Substitutions in an antibody Fv modelled against a putative Fis-like DNA-binding protein

The starting design was an antibody Fv set against the helices and adjoining loops of a putative Fis-like DNA-binding protein from Gammaproteobacteria. All structures and outcomes were computed rather than measured, with each change judged from its predicted interface.

Target: MKHPVTTGQESSAETQTLRDSVELAMNNYFEHLDGQDVNEVYQMVMSEVEAPLLEVVMRYTRDNQTKASQVLGLNRGTLRKKLKQYGLL

Starting design: VH: EVQLVESGGGLIQPGGSLRLSCAASGLDLRLNQMHWVRQAPGKGLEWVSVLLPLGKTGYADSVKGRFTISRNNSKNTLYLQMNSLRAEDTAIYYCARGNSFGLNSWGQGTLVTVSS VL: DIQMTQSPSSVSASVGDRVTITCRASQGIGDYLAWYQQKPGKAPQLLIYAADFLASGVPPRFSGSGSGTDFTLTITSLQPEDFASYYCQQTYGSGHSTFGGGTKVEIK

Predicted structure:
Amino acid sequence: MKHPVTTGQESSAETQTLRDSVELAMNNYFEHLDGQDVNEVYQMVMSEVEAPLLEVVMRYTRDNQTKASQVLGLNRGTLRKKLKQYGLL
Amino acid sequence: EVQLVESGGGLIQPGGSLRLSCAASGLDLRLNQMHWVRQAPGKGLEWVSVLLPLGKTGYADSVKGRFTISRNNSKNTLYLQMNSLRAEDTAIYYCARGNSFGLNSWGQGTLVTVSS
Amino acid sequence: DIQMTQSPSSVSASVGDRVTITCRASQGIGDYLAWYQQKPGKAPQLLIYAADFLASGVPPRFSGSGSGTDFTLTITSLQPEDFASYYCQQTYGSGHSTFGGGTKVEIK
């Protein structure tokens, strides 16, 4: 029997690092595969991190793409492509 | 250009089942939060369900246990399996792409009527 | 669930009027609040996100304000195309969401 056991703080942000959150999400993902093909996992995971990162930075910079590209360390073209991909442009 | 096209609505008796489809183009369902939202005739919007890229789901209490959201990645199509339908499930059902900013792309909706 | 209480349920107004719609969350949601416009027979369209950011193509007579629990949508000079229904939505925790009850803005 598989049984994830926690002390009742599984969803608490105060005790979770980004690393812990990714590990938990991936363990849950693999546990709930019902015969589905497992492919493109890298892209799926990176998009789950990348989307909220872009959302927060765009808010922080008041939708200023030049400033956001500087904050993120991405060129403007790369940033714009990613914003389109996630429906943020 | 993002397009979302719902289908599968119709008239069904209480207790019946329907599966709605939402065909997506211009976006990749694997990389986007997908939602179902419904609107009963003459009423407001009601959030129904979400599917996150890594497979986590959420449901409104009114449909939990009866409705199941899913997707077929190779067809880039989102589904809503609706079981044990009730008269109060009568609504236009929209699929939508969302994020923490809100639902930024919507389909045209498909009508589900649950009536004897 | 986070309950969204929207008021008023309807507003009767004339072209050029200022219209104010409010939305209150049952708990703090930061600025994770969206506004939608819906015209009869059409799908809703995103109007404002993150409480006060205009969606692409939305004219500047629309504005949003607020944070935490109390939010306001303002139309500063109502135009004929603004007669529609308006909804707030909390987008706090990714995934689960709720809408306000809606506000119908009608021609007086």

Numbering ran sequentially along each chain. CDR-H1 and CDR-H2 of VH lay against the target's Glu40–Glu48 stretch, while CDR-H3 reached target Glu55, Arg59 and the C-terminal tail. VL met target Arg59, Arg62 and Asp63.

Step 1. VH p.Leu31Ile was predicted to make the complex more stable. In CDR-H1, leucine had rested on target Gln43 and Gln85, and isoleucine also reached Ser47 and Tyr86, suggesting that its branching fitted this surface better. The variant became the current lead.

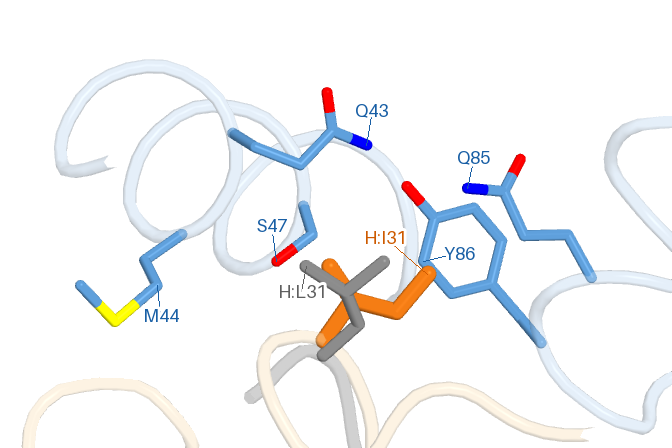
VH p.Leu31Ile near target Gln43, Ser47, Gln85 and Tyr86, with the old side chain gray, the new one orange and target residues blue. In every panel, a dashed line is a polar contact in that particular model; the text goes by what most predictions agree on, which may be fewer bonds.

Step 2. VH p.Arg30Leu, p.Leu52His and p.Gly102Arg were together expected to improve binding. Position 30 traded a salt bridge with target Glu40 for packing across Glu40, Gln43 and Met44, which may have compensated. VH His52, like leucine, only grazed target Glu48. VH Arg102 brushed target Gly87 and Leu88, while VH Phe101 left target Glu55. All three were carried forward, their separate contributions unknown.

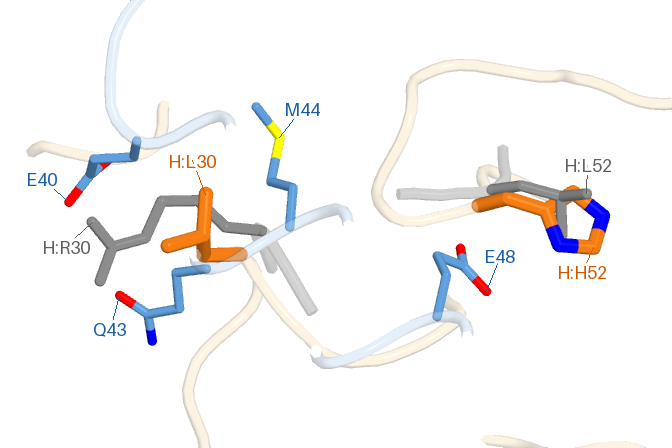
VH p.Arg30Leu and p.Leu52His near target Glu40, Gln43, Met44 and Glu48.

Step 3. Following VH p.His52Asn and VL p.Phe53Trp, predicted affinity fell sharply relative to the current lead. VH Asn52 and Asn99 gained hydrogen bonds to target Glu48 and Glu55, respectively. In CDR-L2, tryptophan covered target Arg59, Arg62 and Asp63 as phenylalanine had, but VL Asp52 lost its salt bridge to Arg62, perhaps disturbed by the larger ring. Neither was kept.

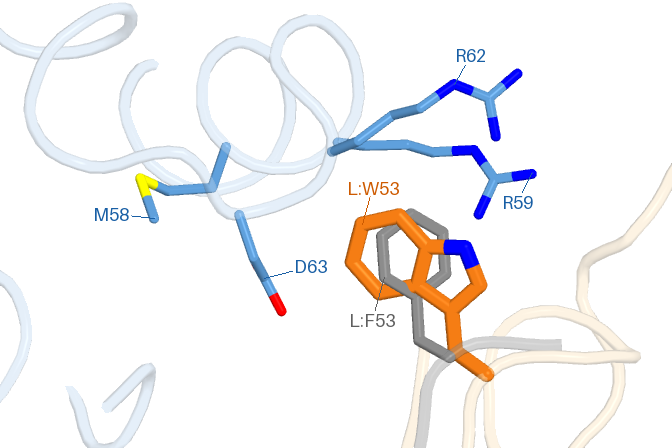
VL p.Phe53Trp near target Arg59, Arg62 and Asp63.

Step 4. For VH p.Asn99Leu, p.Ser100Arg and p.Arg102Gly, all in CDR-H3, the prediction was that binding deteriorated. Position 99 kept target Leu88 but lost Glu55, position 100 retained only its backbone hydrogen bond to Glu55, and position 102 disengaged. VH Asn32 also lost its bond to the target Gln85 backbone. The set was dropped.

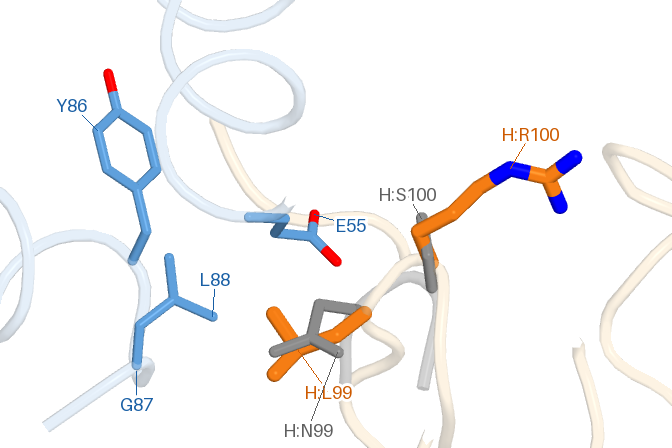
VH p.Asn99Leu and p.Ser100Arg near target Glu55 and Leu88.

Step 5. With VL p.Tyr32Trp, modelled recognition of the target deteriorated greatly. Neither ring made steady contact from this CDR-L1 position, so the contacts did not explain the result. Tyrosine stayed.

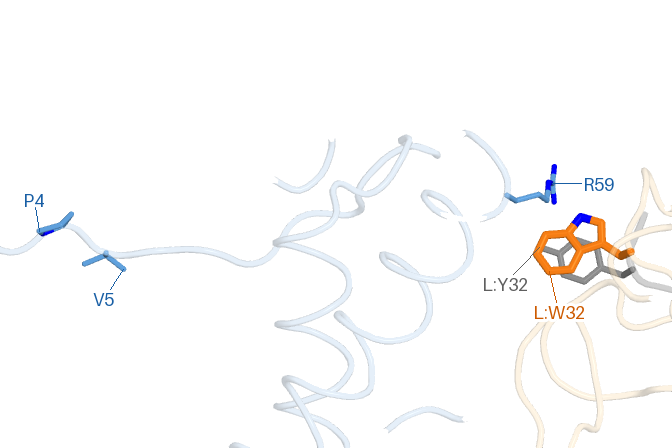
VL p.Tyr32Trp with target Pro4, Val5 and Arg59.

Step 6. Once the binder acquired VH p.Arg102Phe with VL p.Tyr32Lys and p.Tyr49Phe, the complex was predicted to be far less stable. Phenylalanine lacked the hydroxyl through which framework VL Tyr49 had bonded to target Asp63, but the variant could not be placed reliably, leaving the cause open. It was discarded.

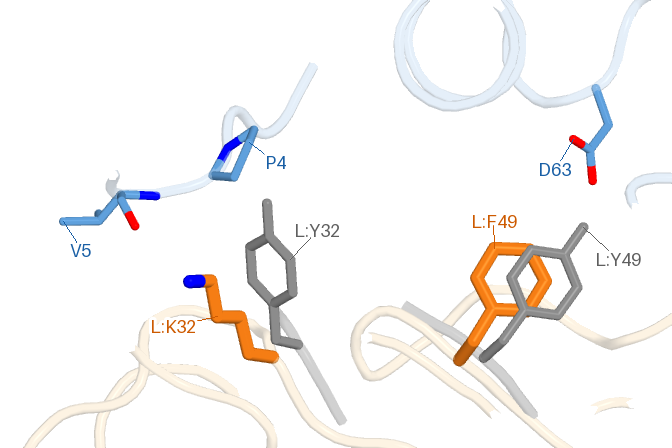
VL p.Tyr32Lys and p.Tyr49Phe laid onto the earlier design's pose, with target Pro4, Val5 and Asp63.

Step 7. VH p.Asn99Gly and VL p.Asp31Ala were expected to improve binding greatly. Both gave up contacts: VH Asn99 had packed against target Glu55 and Leu88, and VL Asp31 had formed a salt bridge with target Arg59, whereas their replacements only skimmed Glu55 and Arg59. Elsewhere, VH Phe101 regained target Glu55, and VH Leu54 added target Met26 and a backbone hydrogen bond to Glu48. Smaller residues may have let the Fv settle better, though neither was tested alone. This became the current lead.

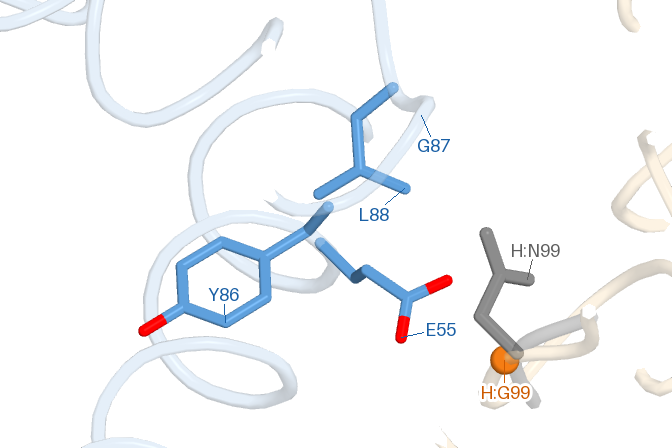
VH p.Asn99Gly near target Glu55 and Leu88.

Step 8. Predicted affinity following VH p.Arg102Thr and VL p.Ala31Tyr decreased steeply. Threonine lost arginine's packing against target Leu88, while tyrosine pressed onto target Arg59. The pose shifted, VH Phe101 lost Arg59, and VH Leu54 lost its bond to target Glu48. The two rings may have competed for Arg59. Neither substitution was retained.

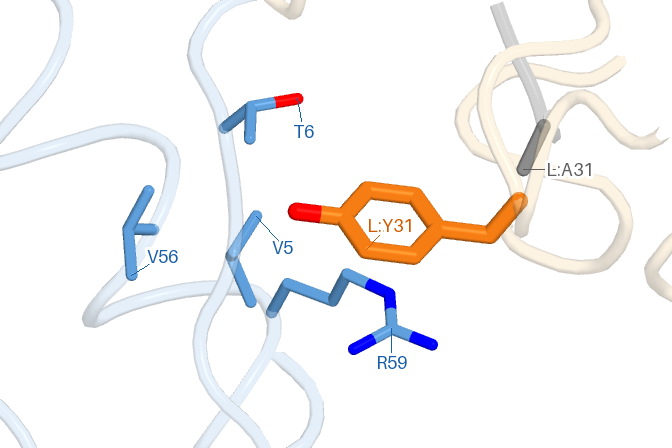
VL p.Ala31Tyr near target Val56 and Arg59.

Step 9. The computed result for VH p.Leu30Ala, p.Ile31Val and p.Asn104Ala was poorer binding. Valine added target Gln43 and Gln85, and VH Pro53 and Leu54 gained target Met44. However, the alanines gave up firm packing on the target's Glu40–Met44 patch and a hydrogen bond to its Gly87 backbone, losses that probably outweighed the gains. The current lead stood.

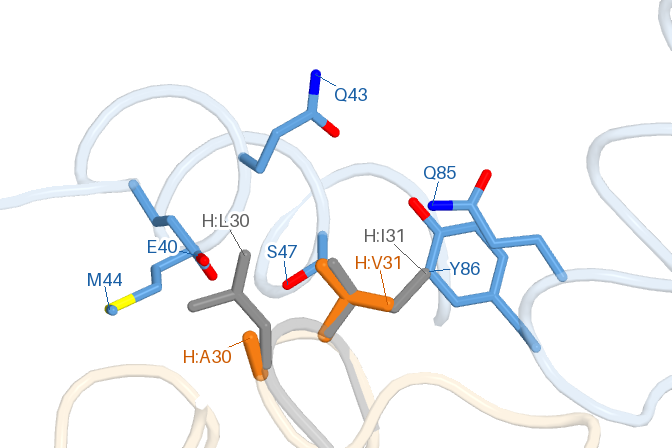
VH p.Leu30Ala and p.Ile31Val near target Glu40, Gln43, Met44, Ser47 and Tyr86.

Step 10. With VL p.Phe53Tyr in place, recognition was predicted to deteriorate. Tyrosine kept the ring's packing and added hydrogen bonds to target Arg62 and the Arg59 backbone. The contacts thus offered no explanation, although desolvating a hydroxyl can cost more than its bonds repay. Phenylalanine was retained.

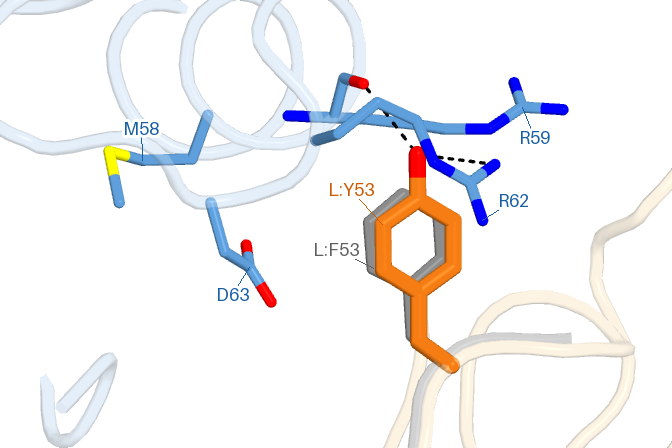
VL p.Phe53Tyr near target Arg59, Arg62 and Asp63.

Step 11. VH p.Ser100Asn made the modelled complex less stable. Serine had nestled against target Glu55, bonding through both side chain and backbone; asparagine kept only the backbone bond. VH Leu54 also lost its bond to target Glu48. The short hydroxyl apparently suited the carboxylate better, and serine stayed.

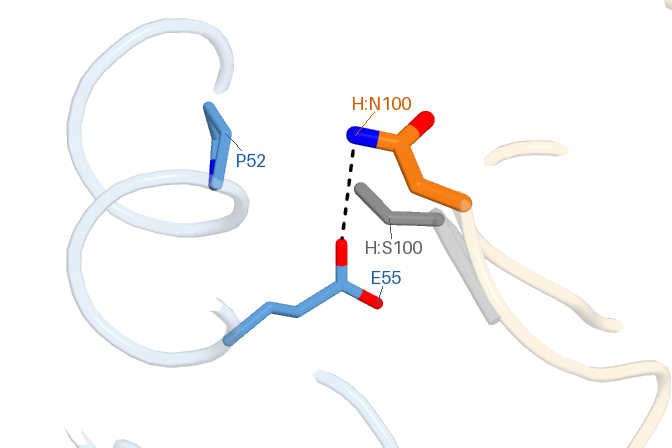
VH p.Ser100Asn near target Pro52 and Glu55.

Step 12. VH p.Leu30Gln and p.Pro53Ala with VL p.Phe53Gly were expected to weaken binding severely. Glutamine lost target Gln43, and alanine added a backbone hydrogen bond to target Glu48. Glycine gave up all of the ring's packing on target Arg59, Arg62 and Asp63, plausibly the largest cost. None was adopted.

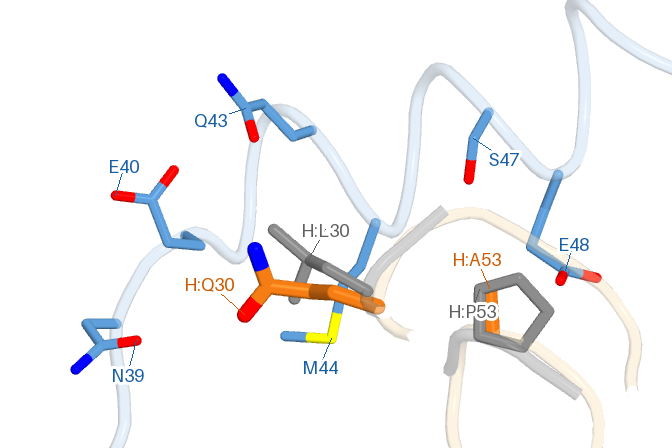
VH p.Leu30Gln and p.Pro53Ala near target Glu40, Gln43, Met44 and Glu48.

Step 13. After VL p.Phe53Glu, predicted affinity dropped far below that of the current lead. Glutamate formed a salt bridge with target Arg62 but sat close to the like-charged Asp63. VL Ala50 gained target Arg59, while VH Leu54 lost its bond to target Glu48. Repulsion and the missing ring probably outweighed the ion pair, and the variant was dropped.

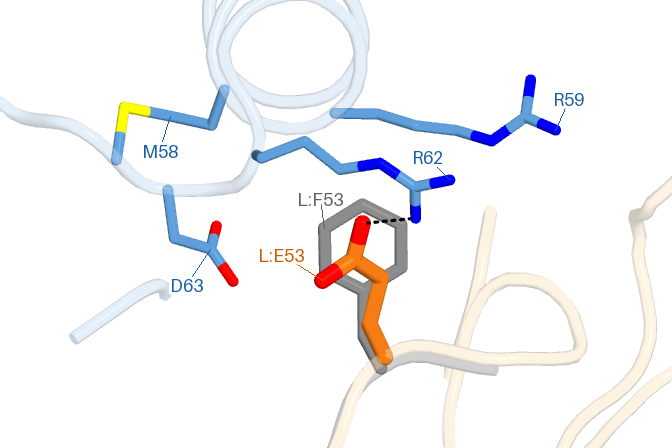
VL p.Phe53Glu near target Arg59, Arg62 and Asp63.

Step 14. The prediction for VH p.Leu54Met, p.Ser100Arg and p.Arg102Leu was that binding deteriorated markedly. In CDR-H2, methionine gained target Met44 but lost Met26, Val45 and the Glu48 hydrogen bond. VH Arg100 scarcely reached target Glu55, VH Leu102 lost target Leu88, and VH Asn32 lost its bond to target Gln85. With losses so widespread, no single cause emerged. The set was rejected.

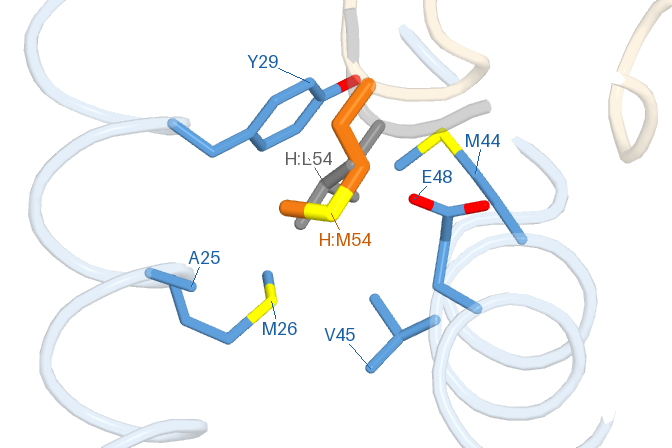
VH p.Leu54Met near target Ala25, Met26, Tyr29, Met44, Val45 and Glu48.

Step 15. When VH p.Gly99Pro, p.Ser100Gln and p.Phe101Lys were made, modelled recognition deteriorated sharply. No dependable pose emerged, so new contacts could not be read. Proline may have constrained CDR-H3, and lysine put a positive charge where the ring had lain against target Arg59. The current lead was unchanged.

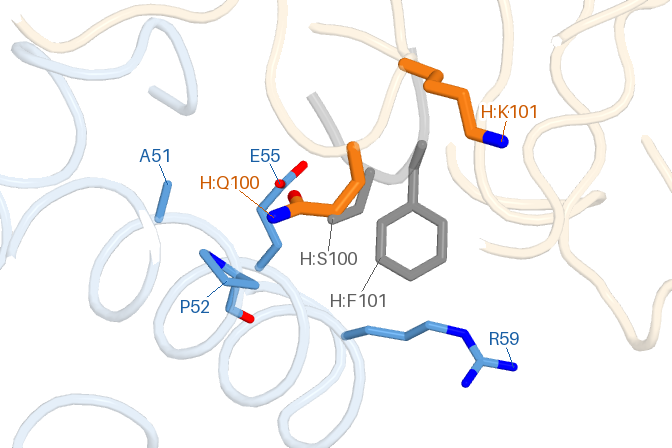
VH p.Ser100Gln and p.Phe101Lys laid onto the earlier design's pose, with target Pro52, Glu55 and Arg59.

Step 16. With VH p.Ser100Tyr, the complex was predicted to be much less stable. Tyrosine reached target Pro52 but kept only the backbone bond to Glu55, and VH Leu54 lost its bond to target Glu48. A hydroxyl on so long a side chain apparently could not stand in for serine's. It was not kept.

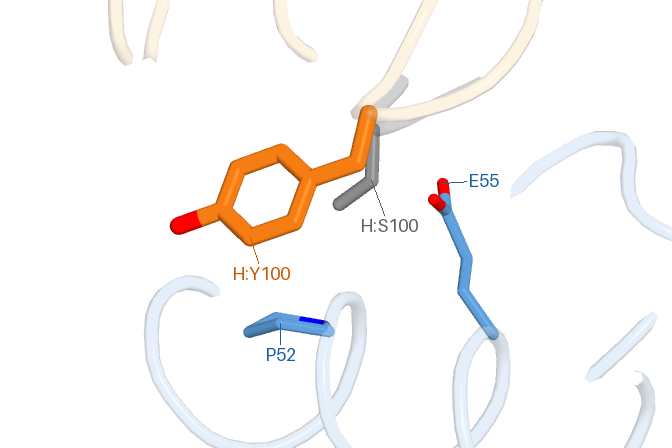
VH p.Ser100Tyr near target Pro52 and Glu55.

Step 17. VH p.Ser100Arg, on its own, was expected to weaken binding. Despite its complementary charge, arginine made only glancing contact with target Glu55 in place of serine's hydrogen bonds. VH Leu54 lost target Met26 and its Glu48 bond. As with asparagine and tyrosine, greater size seemed to spoil the fit, and serine remained.

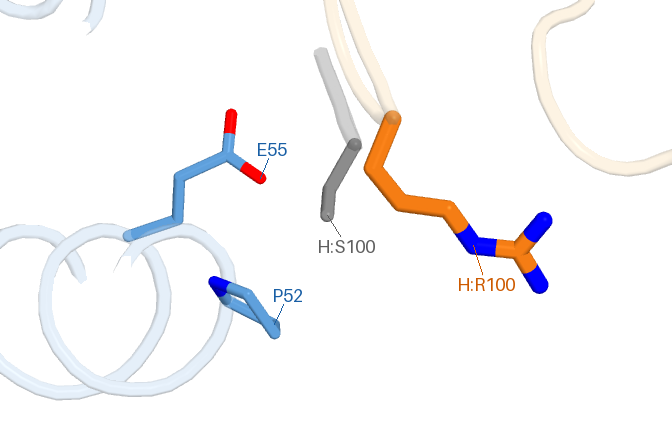
VH p.Ser100Arg near target Pro52 and Glu55.

The best design was that of step 7, carrying VH p.Arg30Leu, p.Leu31Ile, p.Leu52His, p.Asn99Gly and p.Gly102Arg with VL p.Asp31Ala. It had a confidently modelled interface and was predicted to bind far better than the start.

Final design: VH: EVQLVESGGGLIQPGGSLRLSCAASGLDLLINQMHWVRQAPGKGLEWVSVLHPLGKTGYADSVKGRFTISRNNSKNTLYLQMNSLRAEDTAIYYCARGGSFRLNSWGQGTLVTVSS VL: DIQMTQSPSSVSASVGDRVTITCRASQGIGAYLAWYQQKPGKAPQLLIYAADFLASGVPPRFSGSGSGTDFTLTITSLQPEDFASYYCQQTYGSGHSTFGGGTKVEIK

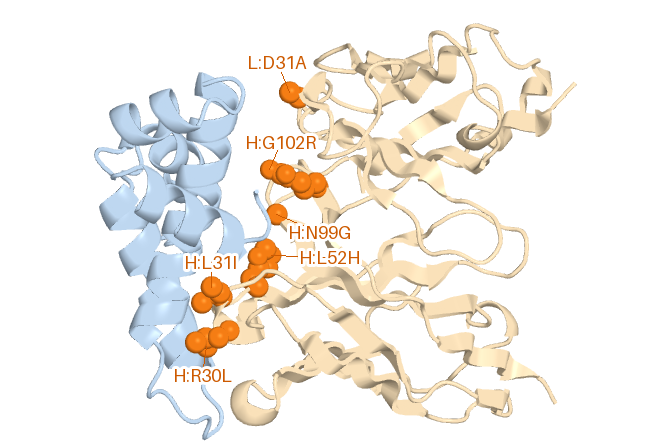
The whole final complex, with the target pale blue, the binder pale orange and side chains differing from the start as orange spheres.

Against this target, the predictions favored branched aliphatic side chains along the helices: VH Leu30 on target Glu40, Gln43 and Met44, VH Ile31 on target Ser47 and Tyr86, and VH Leu54 among target Ala25, Met26, Tyr29, Val45 and Glu48. Target Glu55 was best served by the small hydroxyl of VH Ser100, with Phe101 spanning to target Arg59. The target's tail offered backbone hydrogen bonds, from Gln85 to VH Asn32 and Arg97 and from Gly87 to VH Asn104, while VH Arg102 lay on target Leu88. The target's Arg59–Asp63 patch suited a plain aromatic ring at VL Phe53, flanked by VL Asp52 pairing with target Arg62 and VL Tyr49 bonding to target Asp63.

Small residues at VH 99 and VL 31 were favored as a pair. The predictions argued against enlarging VH Ser100, adding a hydroxyl or negative charge at VL 53, and putting tryptophan at VL 32. An extra hydrogen bond or salt bridge was not in itself a sign of better predicted binding.